Designing a minibinder against Protein polybromo-1-like

The target is Protein polybromo-1-like, from Eutheria.

Target sequence: MKIQQKLKMEEYDDVNLLTADFQLLFNNAKAYYKPDSPEYKAACKLWDLYLRTRNEFVQKGEADDEDDEEDGQDNQGAVTDGSSPSYLKEILEQLLEAIVVATNPSGHLISELFQKLPSKVQYPDYYAIIKEPIDLKTIAQRIQV

Starting binder sequence: ETLMERIARSPEFYREMRRYVVRHYGRNVSDEFIARLHRRLQRAVRGRRAPSREAARERLRRIMAVLVLAAGLSDDQ

A model of the two together, with the target as the first chain:
Amino acid sequence: MKIQQKLKMEEYDDVNLLTADFQLLFNNAKAYYKPDSPEYKAACKLWDLYLRTRNEFVQKGEADDEDDEEDGQDNQGAVTDGSSPSYLKEILEQLLEAIVVATNPSGHLISELFQKLPSKVQYPDYYAIIKEPIDLKTIAQRIQV
Amino acid sequence: ETLMERIARSPEFYREMRRYVVRHYGRNVSDEFIARLHRRLQRAVRGRRAPSREAARERLRRIMAVLVLAAGLSDDQ
């Protein structure tokens, strides 16, 4: 039986799962590139940015939850369609967006290296060293519907 | 209709998205591919609000960048 397994790629039901994928992404770069390389430094910078951004959103979500207790949690003008399905998905999307668009002082995208895995034909040694390859494109697809 | 939805649907934003897609995928991009990305963008912004026109445009560009990134993986397999 051939089943559409791609429909199960959206499995982030917790911010911690996204955090694990970003940690894997940046640790792969730190395992492949030398510590004094710009690629290694970019991974460290984006990891720091990810953690700071996540902390801001987690604190914001806790405050919003406290405001919902009073009225028995029914709609207070909230949209009912897919435009506001869960606070979690919006946090995941904005975390990824922050990483993808971040620039260095020169205006260049820090994330460029991490967006797509290298070609297996041109960089086979990458795949011999990195056991669990992942890129930002894959993370983006796992968030997207 | 929110401000973000209106801007996302506009011909001006469609042309901006088309230029961005062509830059990343080159001359082999079909009109159908671009239309598919545009529909994904419009779905992604349903119900989303922004405090200003500038904020709406900035957020739309960020969403577009992520959608272009995600679409490339699904085509390149």
């Amino acid at each position: 039986m051939k089943i559409q397994q791609k429909l199960k790629m959206e499995e982030y039901d917790d911010v911690n799962l996204l955090t694990a994928d970003f940690q894997l992404l940046f640790n792969n770069a730190k395992a492949y590139y030398k510590p004094d390389s710009p690629e290694y430094k970019a991974a460290c910078k984006l990891w720091d940015l990810y953690l700071r951004t996540r902390n801001e959103f987690v604190q914001k979500g806790e405050a919003d939850d406290e405001d919902d207790e009073e009225d028995g949690q029914d709609n207070q003008g909230a949209v009912t369609d897919g435009s506001s399905p869960s606070y979690l998905k919006e946090i995941l999307e904005q975390l990824l967006e922050a990483i993808v668009v971040a620039t260095n002082p020169s205006g260049h995208l820090i994330s460029e290296l991490f967006q797509k895995l290298p070609s297996k034909v041109q960089y086979p040694d990458y795949y011999a060293i990195i056991k669990e390859p992942i890129d930002l494109k894959t993370i983006a697809q796992r968030i997207q519907v | 209709e929110t401000l973000m939805e209106r801007i996302a649907r506009s011909p001006e934003f469609y042309r901006e998205m088309r230029r961005y897609v062509v830059r990343h995928y080159g001359r082999n991009v079909s009109d159908e591919f671009i239309a598919r990305l545009h529909r994904r963008l419009q779905r992604a912004v349903r119900g989303r609000r922004a405090p200003s026109r500038e904020a709406a445009r900035e957020r739309l560009r960020r969403i577009m960048a992520v959608l272009v990134l995600a679409a490339g993986l699904s085509d390149d397999q």

All structures and outcomes here come from computational predictions of the interface, not from measurements.

Round 1. Problem: What does R62H, in the binder's fourth helix, do to affinity? Solution: The variant is predicted to bind far more weakly, so the starting design remains the reference, the best design so far. Binder Arg62 lies against target Glu97 and Val101, whereas histidine yields no reliable binding arrangement. Shorter and mostly uncharged, it probably lacks the reach and charge that suit this acidic surface.

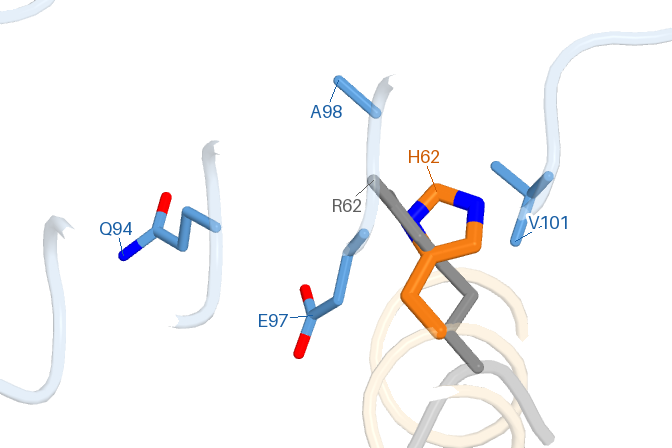
R62H, with the old side chain in gray, the new one in orange, and target Gln94, Glu97, Ala98 and Val101 in blue. Here and below, any dashes link polar atoms that lie close in one sampled model; the description keeps to bonds found in a majority of the models.

Round 2. Problem: How does L69E, further along that helix, fare? Solution: It is computed to be strongly unfavorable and is dropped. Binder Leu69 nestles against target Gln115, Leu136 and Lys137, and with glutamate the complex becomes uncertain. The likely cost is burying a charge, which the nearby lysine apparently cannot offset.

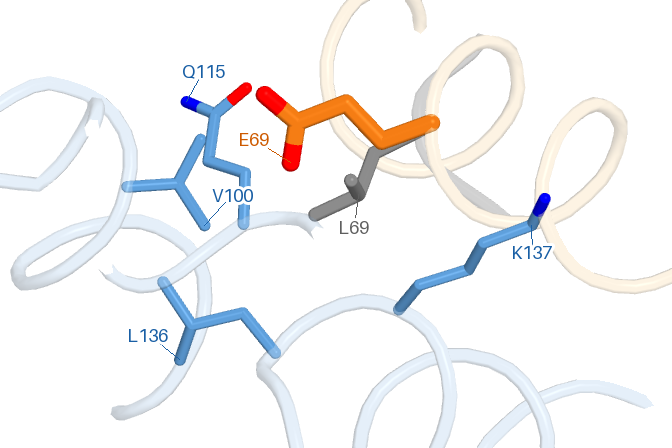
L69E overlaid on the earlier pose, with target Val100, Gln115, Leu136 and Lys137.

Round 3. Problem: What follows from R46L, in a binder loop? Solution: The substitution is predicted to be neutral, and the reference stands. Neither side chain holds a lasting contact with the target, which may be why the charge matters little. Elsewhere, binder His24 meets target Leu109 and binder Tyr25 hydrogen-bonds to target Gln115, while binder Arg59 leaves target Gln94.

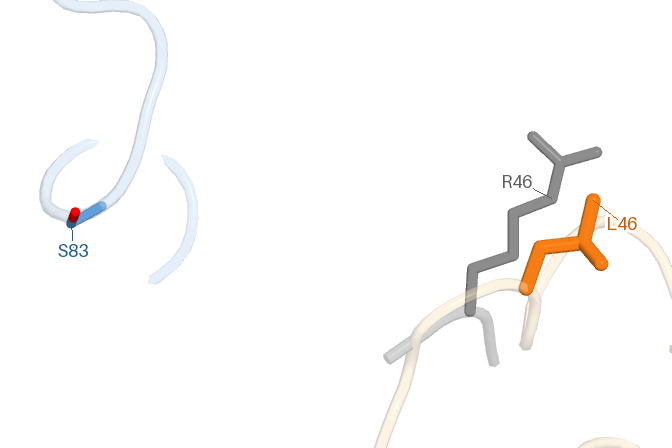
R46L, shown with target Ser83.

Round 4. Problem: Does R59K, exchanging positive residues in the fourth helix, matter? Solution: It is expected to enhance affinity and becomes the reference. Binder Arg59 rests on target Gln94 and forms a salt bridge with Glu97; lysine pairs with target Glu90 instead, and the binder shifts. Binder Arg62 picks up target Gln94, binder Val66 moves from target Glu97 to Glu93, and binder Arg48 approaches the like-charged target Lys89. The new seating plausibly outweighs that repulsion.

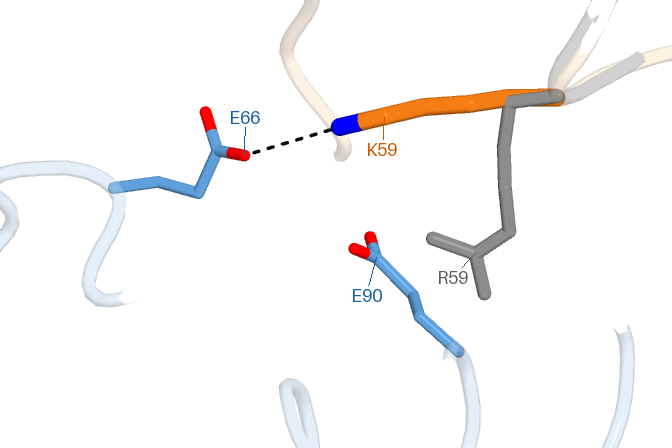
R59K with the old binder overlaid on the new pose, showing target Glu66 and Glu90.

Round 5. Problem: What happens with H24N, in the second helix? Solution: This variant is expected to be a much weaker binder and is set aside. Binder His24 only grazes target Gln115, yet asparagine leaves the binder without a convincing placement. A smaller, strongly polar residue may suit this spot poorly, though so light a contact hardly explains the loss.

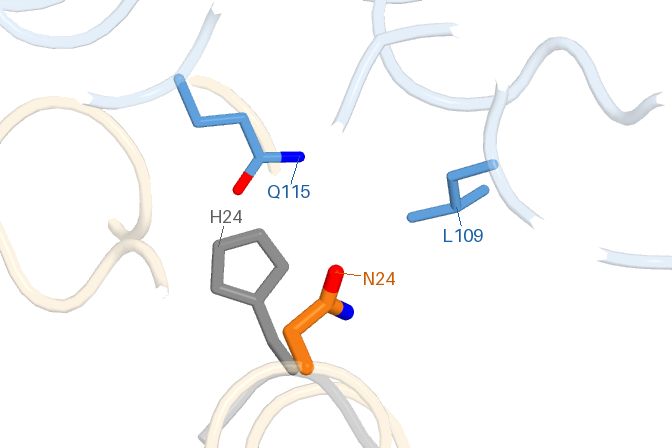
H24N superimposed on the earlier pose, with target Leu109 and Gln115.

Round 6. Problem: How do R49H, in a loop, and L69S, in the fourth helix, work together? Solution: The pair is predicted to be highly deleterious, and neither is kept. Binder Arg49 has no regular partner, while Leu69 now sits among target Leu96, Gln115, Leu136, Lys137 and Ala140. No clear complex emerges for the variant. Small, polar serine probably leaves that patch unfilled, although the two effects are not separated.

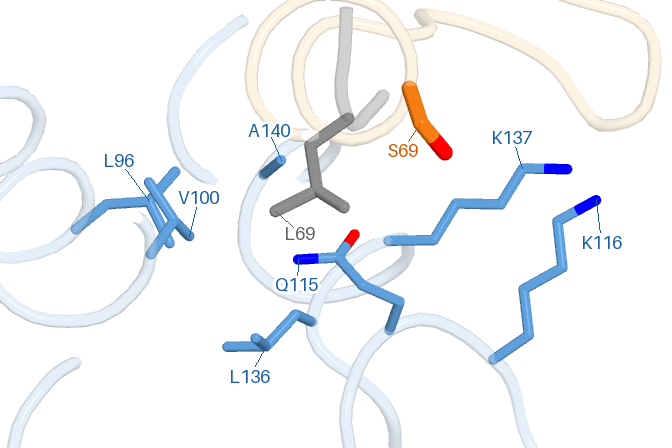
L69S among target Leu96, Val100, Gln115, Leu136, Lys137 and Ala140.

Round 7. Problem: What if a loop arginine and a helical one both become glutamine, through R48Q and R62Q? Solution: Predicted binding is far weaker, so the reference is unchanged. Binder Arg48 forms a salt bridge with target Glu93, and binder Arg62 runs along target Glu93, Gln94 and Glu97, hydrogen-bonding to Gln94. The variant finds no dependable position, perhaps because neutral amides cannot replace the attraction to these glutamates.

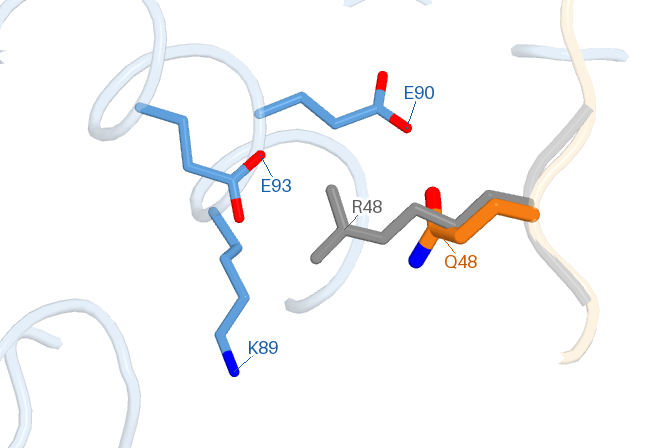
R48Q overlaid on the earlier pose, with target Lys89, Glu90 and Glu93.

Round 8. Problem: What is the effect of R40V, in the third helix? Solution: It is expected to reduce affinity sharply and is discarded. Binder Arg40 merely brushes target Gln144, but with valine the binding arrangement is unresolved. The contacts do not explain this; valine's low helix propensity is one possible cause.

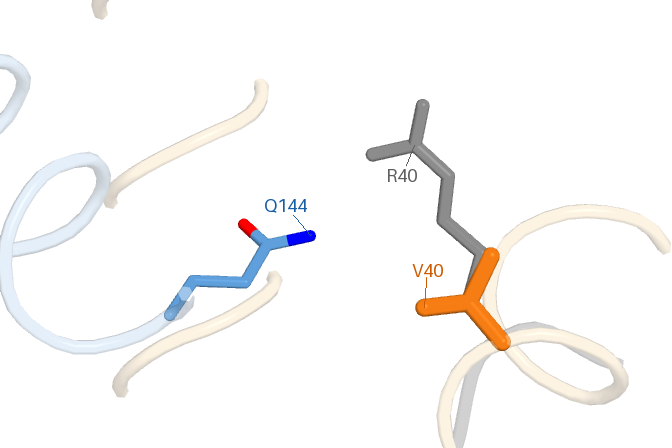
R40V placed on the earlier pose, with target Gln144.

Round 9. Problem: How does L69W, a larger hydrophobic residue in the fourth helix, compare? Solution: Tryptophan is computed to be very unfavorable, and leucine stays. Leucine's fit against target Leu96, Leu136 and Ala140 gives way to an uncertain complex. Together with the glutamate and serine variants, this suggests that the site selects for size as well as nonpolar character.

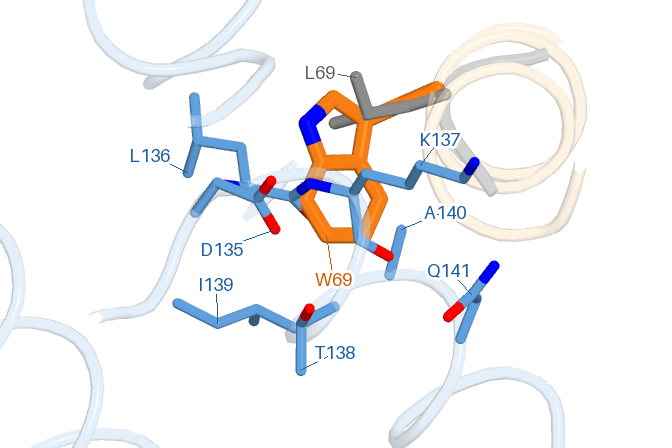
L69W overlaid on the earlier pose, with target residues Asp135 through Gln141.

Round 10. Problem: What does the loop substitution R48Q do alone? Solution: It is predicted to be severely deleterious and is not retained. The binder loses its defined placement, so this change is enough for a large loss even without R62Q. The salt bridge from binder Arg48 to target Glu93 appears to matter more than any repulsion from target Lys89.

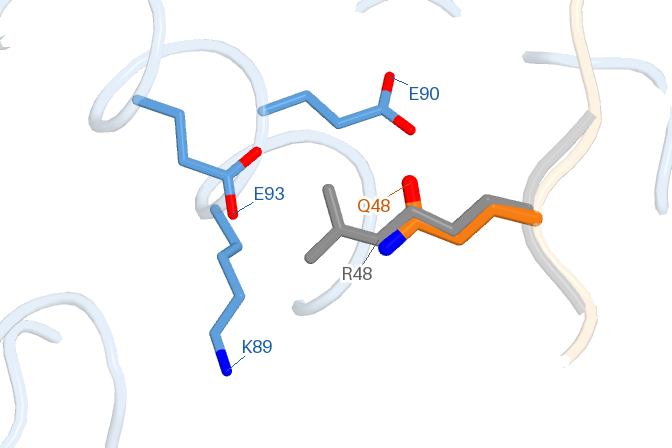
R48Q superimposed on the earlier pose, beside target Lys89, Glu90 and Glu93.

Round 11. Problem: And what about R48A, at the same loop position? Solution: Alanine is also expected to make a far weaker binder, so arginine remains. A methyl group cannot pair with target Glu93, and again no trustworthy complex results. Since a polar and a nonpolar replacement fare alike, the missing positive charge is the likeliest explanation.

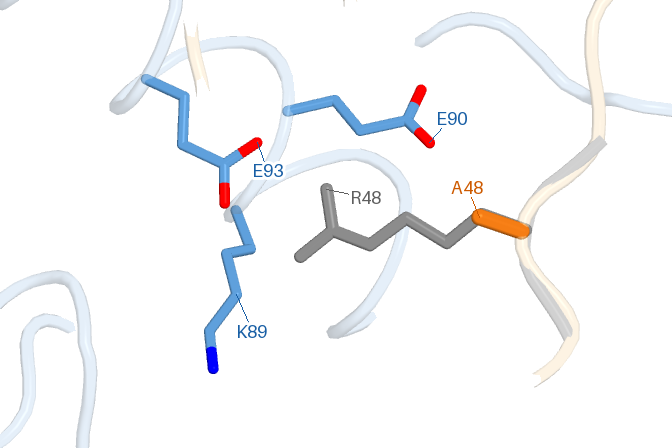
R48A placed on the earlier pose, with target Lys89, Glu90 and Glu93.

Round 12. Problem: What comes of combining H24I, in the second helix, with I63V, in the fourth? Solution: The design is predicted to bind much more tightly, and both substitutions enter the reference. Where binder His24 skims only target Gln115, isoleucine also lightly meets target Val100 and Leu109. Binder position 63 just grazes target Glu93 before and after. Binder Arg48 gains a salt bridge to target Glu90 and escapes Lys89, while binder Leu69 loses its packing with target Lys137. A better nonpolar match at position 24 is plausible, but neither substitution is tested alone.

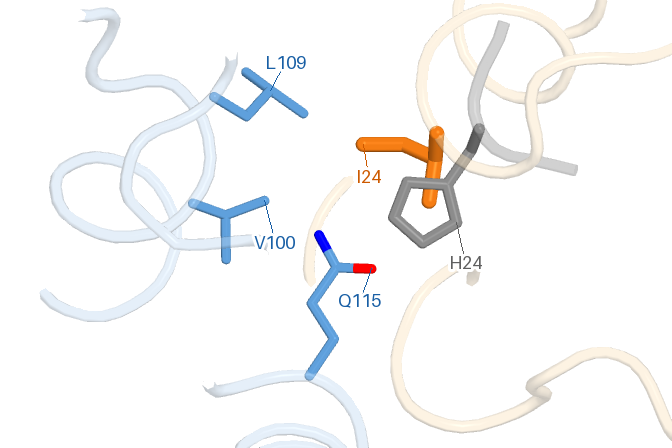
H24I with target Val100, Leu109 and Gln115.

Round 13. Problem: How does Y20L, also in the second helix, turn out? Solution: It is computed to be favorable and is carried forward. Binder Tyr20 brushes target Val100 and Val101, whereas leucine has no persistent contact. Binder Arg23 now settles on target Leu109, and binder Val66 takes over from Leu67 against target Gln144. The benefit is probably indirect, with removal of the bulky ring letting other residues settle.

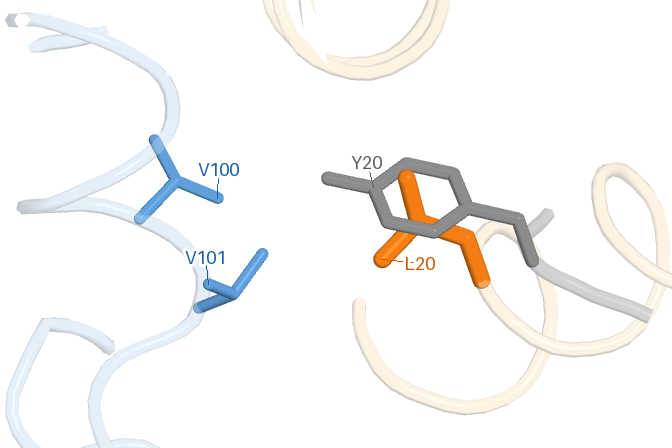
Y20L with target Val100 and Val101.

Round 14. Problem: What do R62I and L69E do together in the fourth helix? Solution: They are expected to reduce affinity greatly, and both are dropped. Isoleucine cannot reproduce the hydrogen bond from binder Arg62 to target Gln94, and glutamate puts charge where binder Leu69 meets target Val100, Leu136 and Ala140. The variant cannot be placed reliably. Because L69E alone is damaging in round 2, the share due to R62I is unknown.

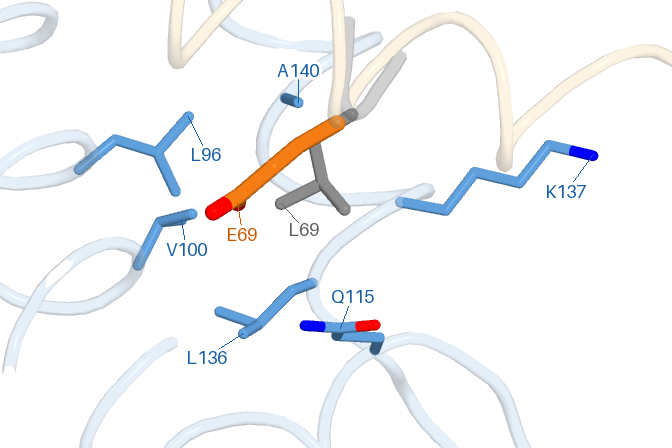
L69E overlaid on the earlier pose, with target Leu96, Val100, Gln115, Leu136, Lys137 and Ala140.

Round 15. Problem: Does G72A, in the loop after the fourth helix, change anything? Solution: Predicted affinity is about the same, so the reference keeps glycine. Either residue touches target Lys137 only lightly, and binder Ala71 gains a backbone hydrogen bond to that lysine. The extra methyl group seems to have little to do here.

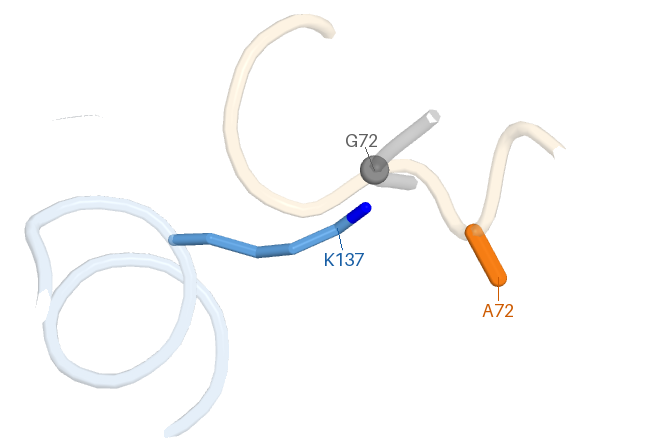
G72A with the old binder overlaid on the new pose, showing target Lys137.

Round 16. Problem: What about S74N, further along that loop? Solution: This substitution is computed to be neutral and is not adopted. Binder Ser74 has a glancing contact with target Lys137, and asparagine keeps no regular partner. That contact evidently contributes little.

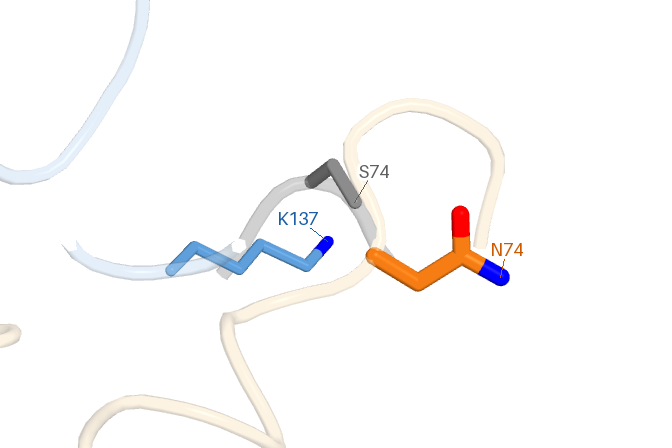
S74N, shown with target Lys137.

Round 17. Problem: How does the binder respond to V66R, in the fourth helix, plus S74Y, in the following loop? Solution: It is predicted to bind far more weakly, leaving the reference in place. Binder Val66 is tucked among target Glu93, Leu96, Ala140, Ile143 and Gln144, while binder Ser74 only skims target Lys137. The variant has no well-defined binding arrangement. A long, charged arginine probably overcrowds the valine's site, though tyrosine may contribute.

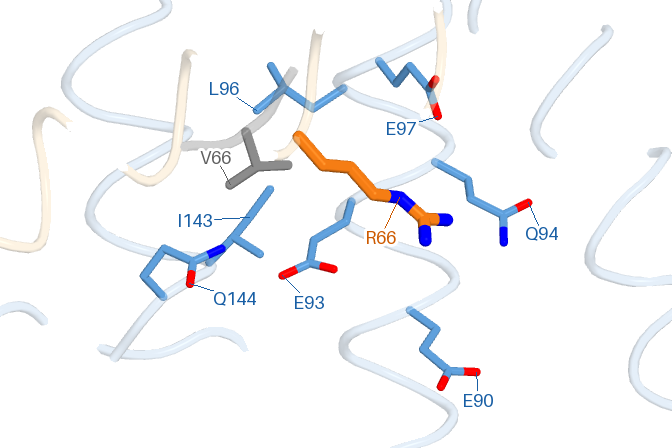
V66R among target Glu90, Glu93, Gln94, Leu96, Glu97, Ile143 and Gln144.

The best design overall comes from round 13 and carries Y20L, H24I, R59K and I63V. Its interface is modelled with confidence, and it is expected to be a much stronger binder than the starting design.

Final binder sequence: ETLMERIARSPEFYREMRRLVVRIYGRNVSDEFIARLHRRLQRAVRGRRAPSREAAREKLRRVMAVLVLAAGLSDDQ

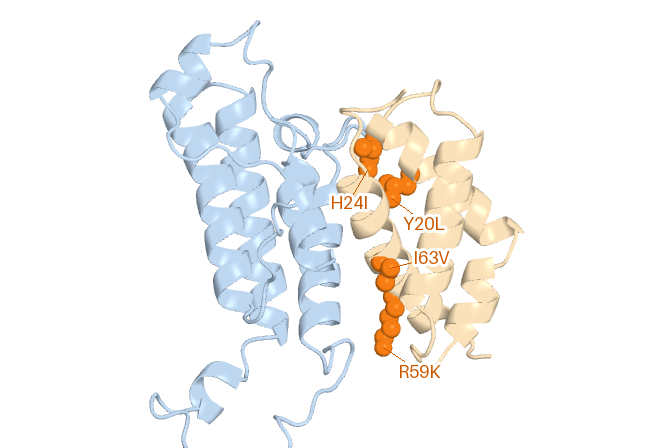
The final complex, with the target in pale blue, the binder in pale orange and the side chains that differ from the start as orange spheres.

The predictions favor a binder whose fourth helix presents compact nonpolar side chains. Binder Val66 fits against target Leu96, Ala140 and Ile143, and binder Leu69 against target Val100, Leu136 and Ala140. Beside them, binder Ala65 rests on target Glu97, and the backbone of binder Ala70 hydrogen-bonds to target Gln141.

Along the target's acidic helix, the predictions favor long, positive side chains: binder Arg48 for target Glu93, binder Lys59 for target Glu90, and binder Arg62 across target Glu93, Gln94 and Glu97. At the edge, binder Arg23 lies on target Leu109 and hydrogen-bonds to the backbone of target Gly107. Leucine is preferred to tyrosine at binder position 20, and Ile24 and Val63 are favored as a pair.

The changes to avoid, by these predictions, are removing the binder's arginine at 48 or 62, placing charge or a bulky ring at 69, and introducing asparagine at 24 or valine at 40. Serine at 69 and arginine at 66 are also suspect, though each is seen only alongside another substitution.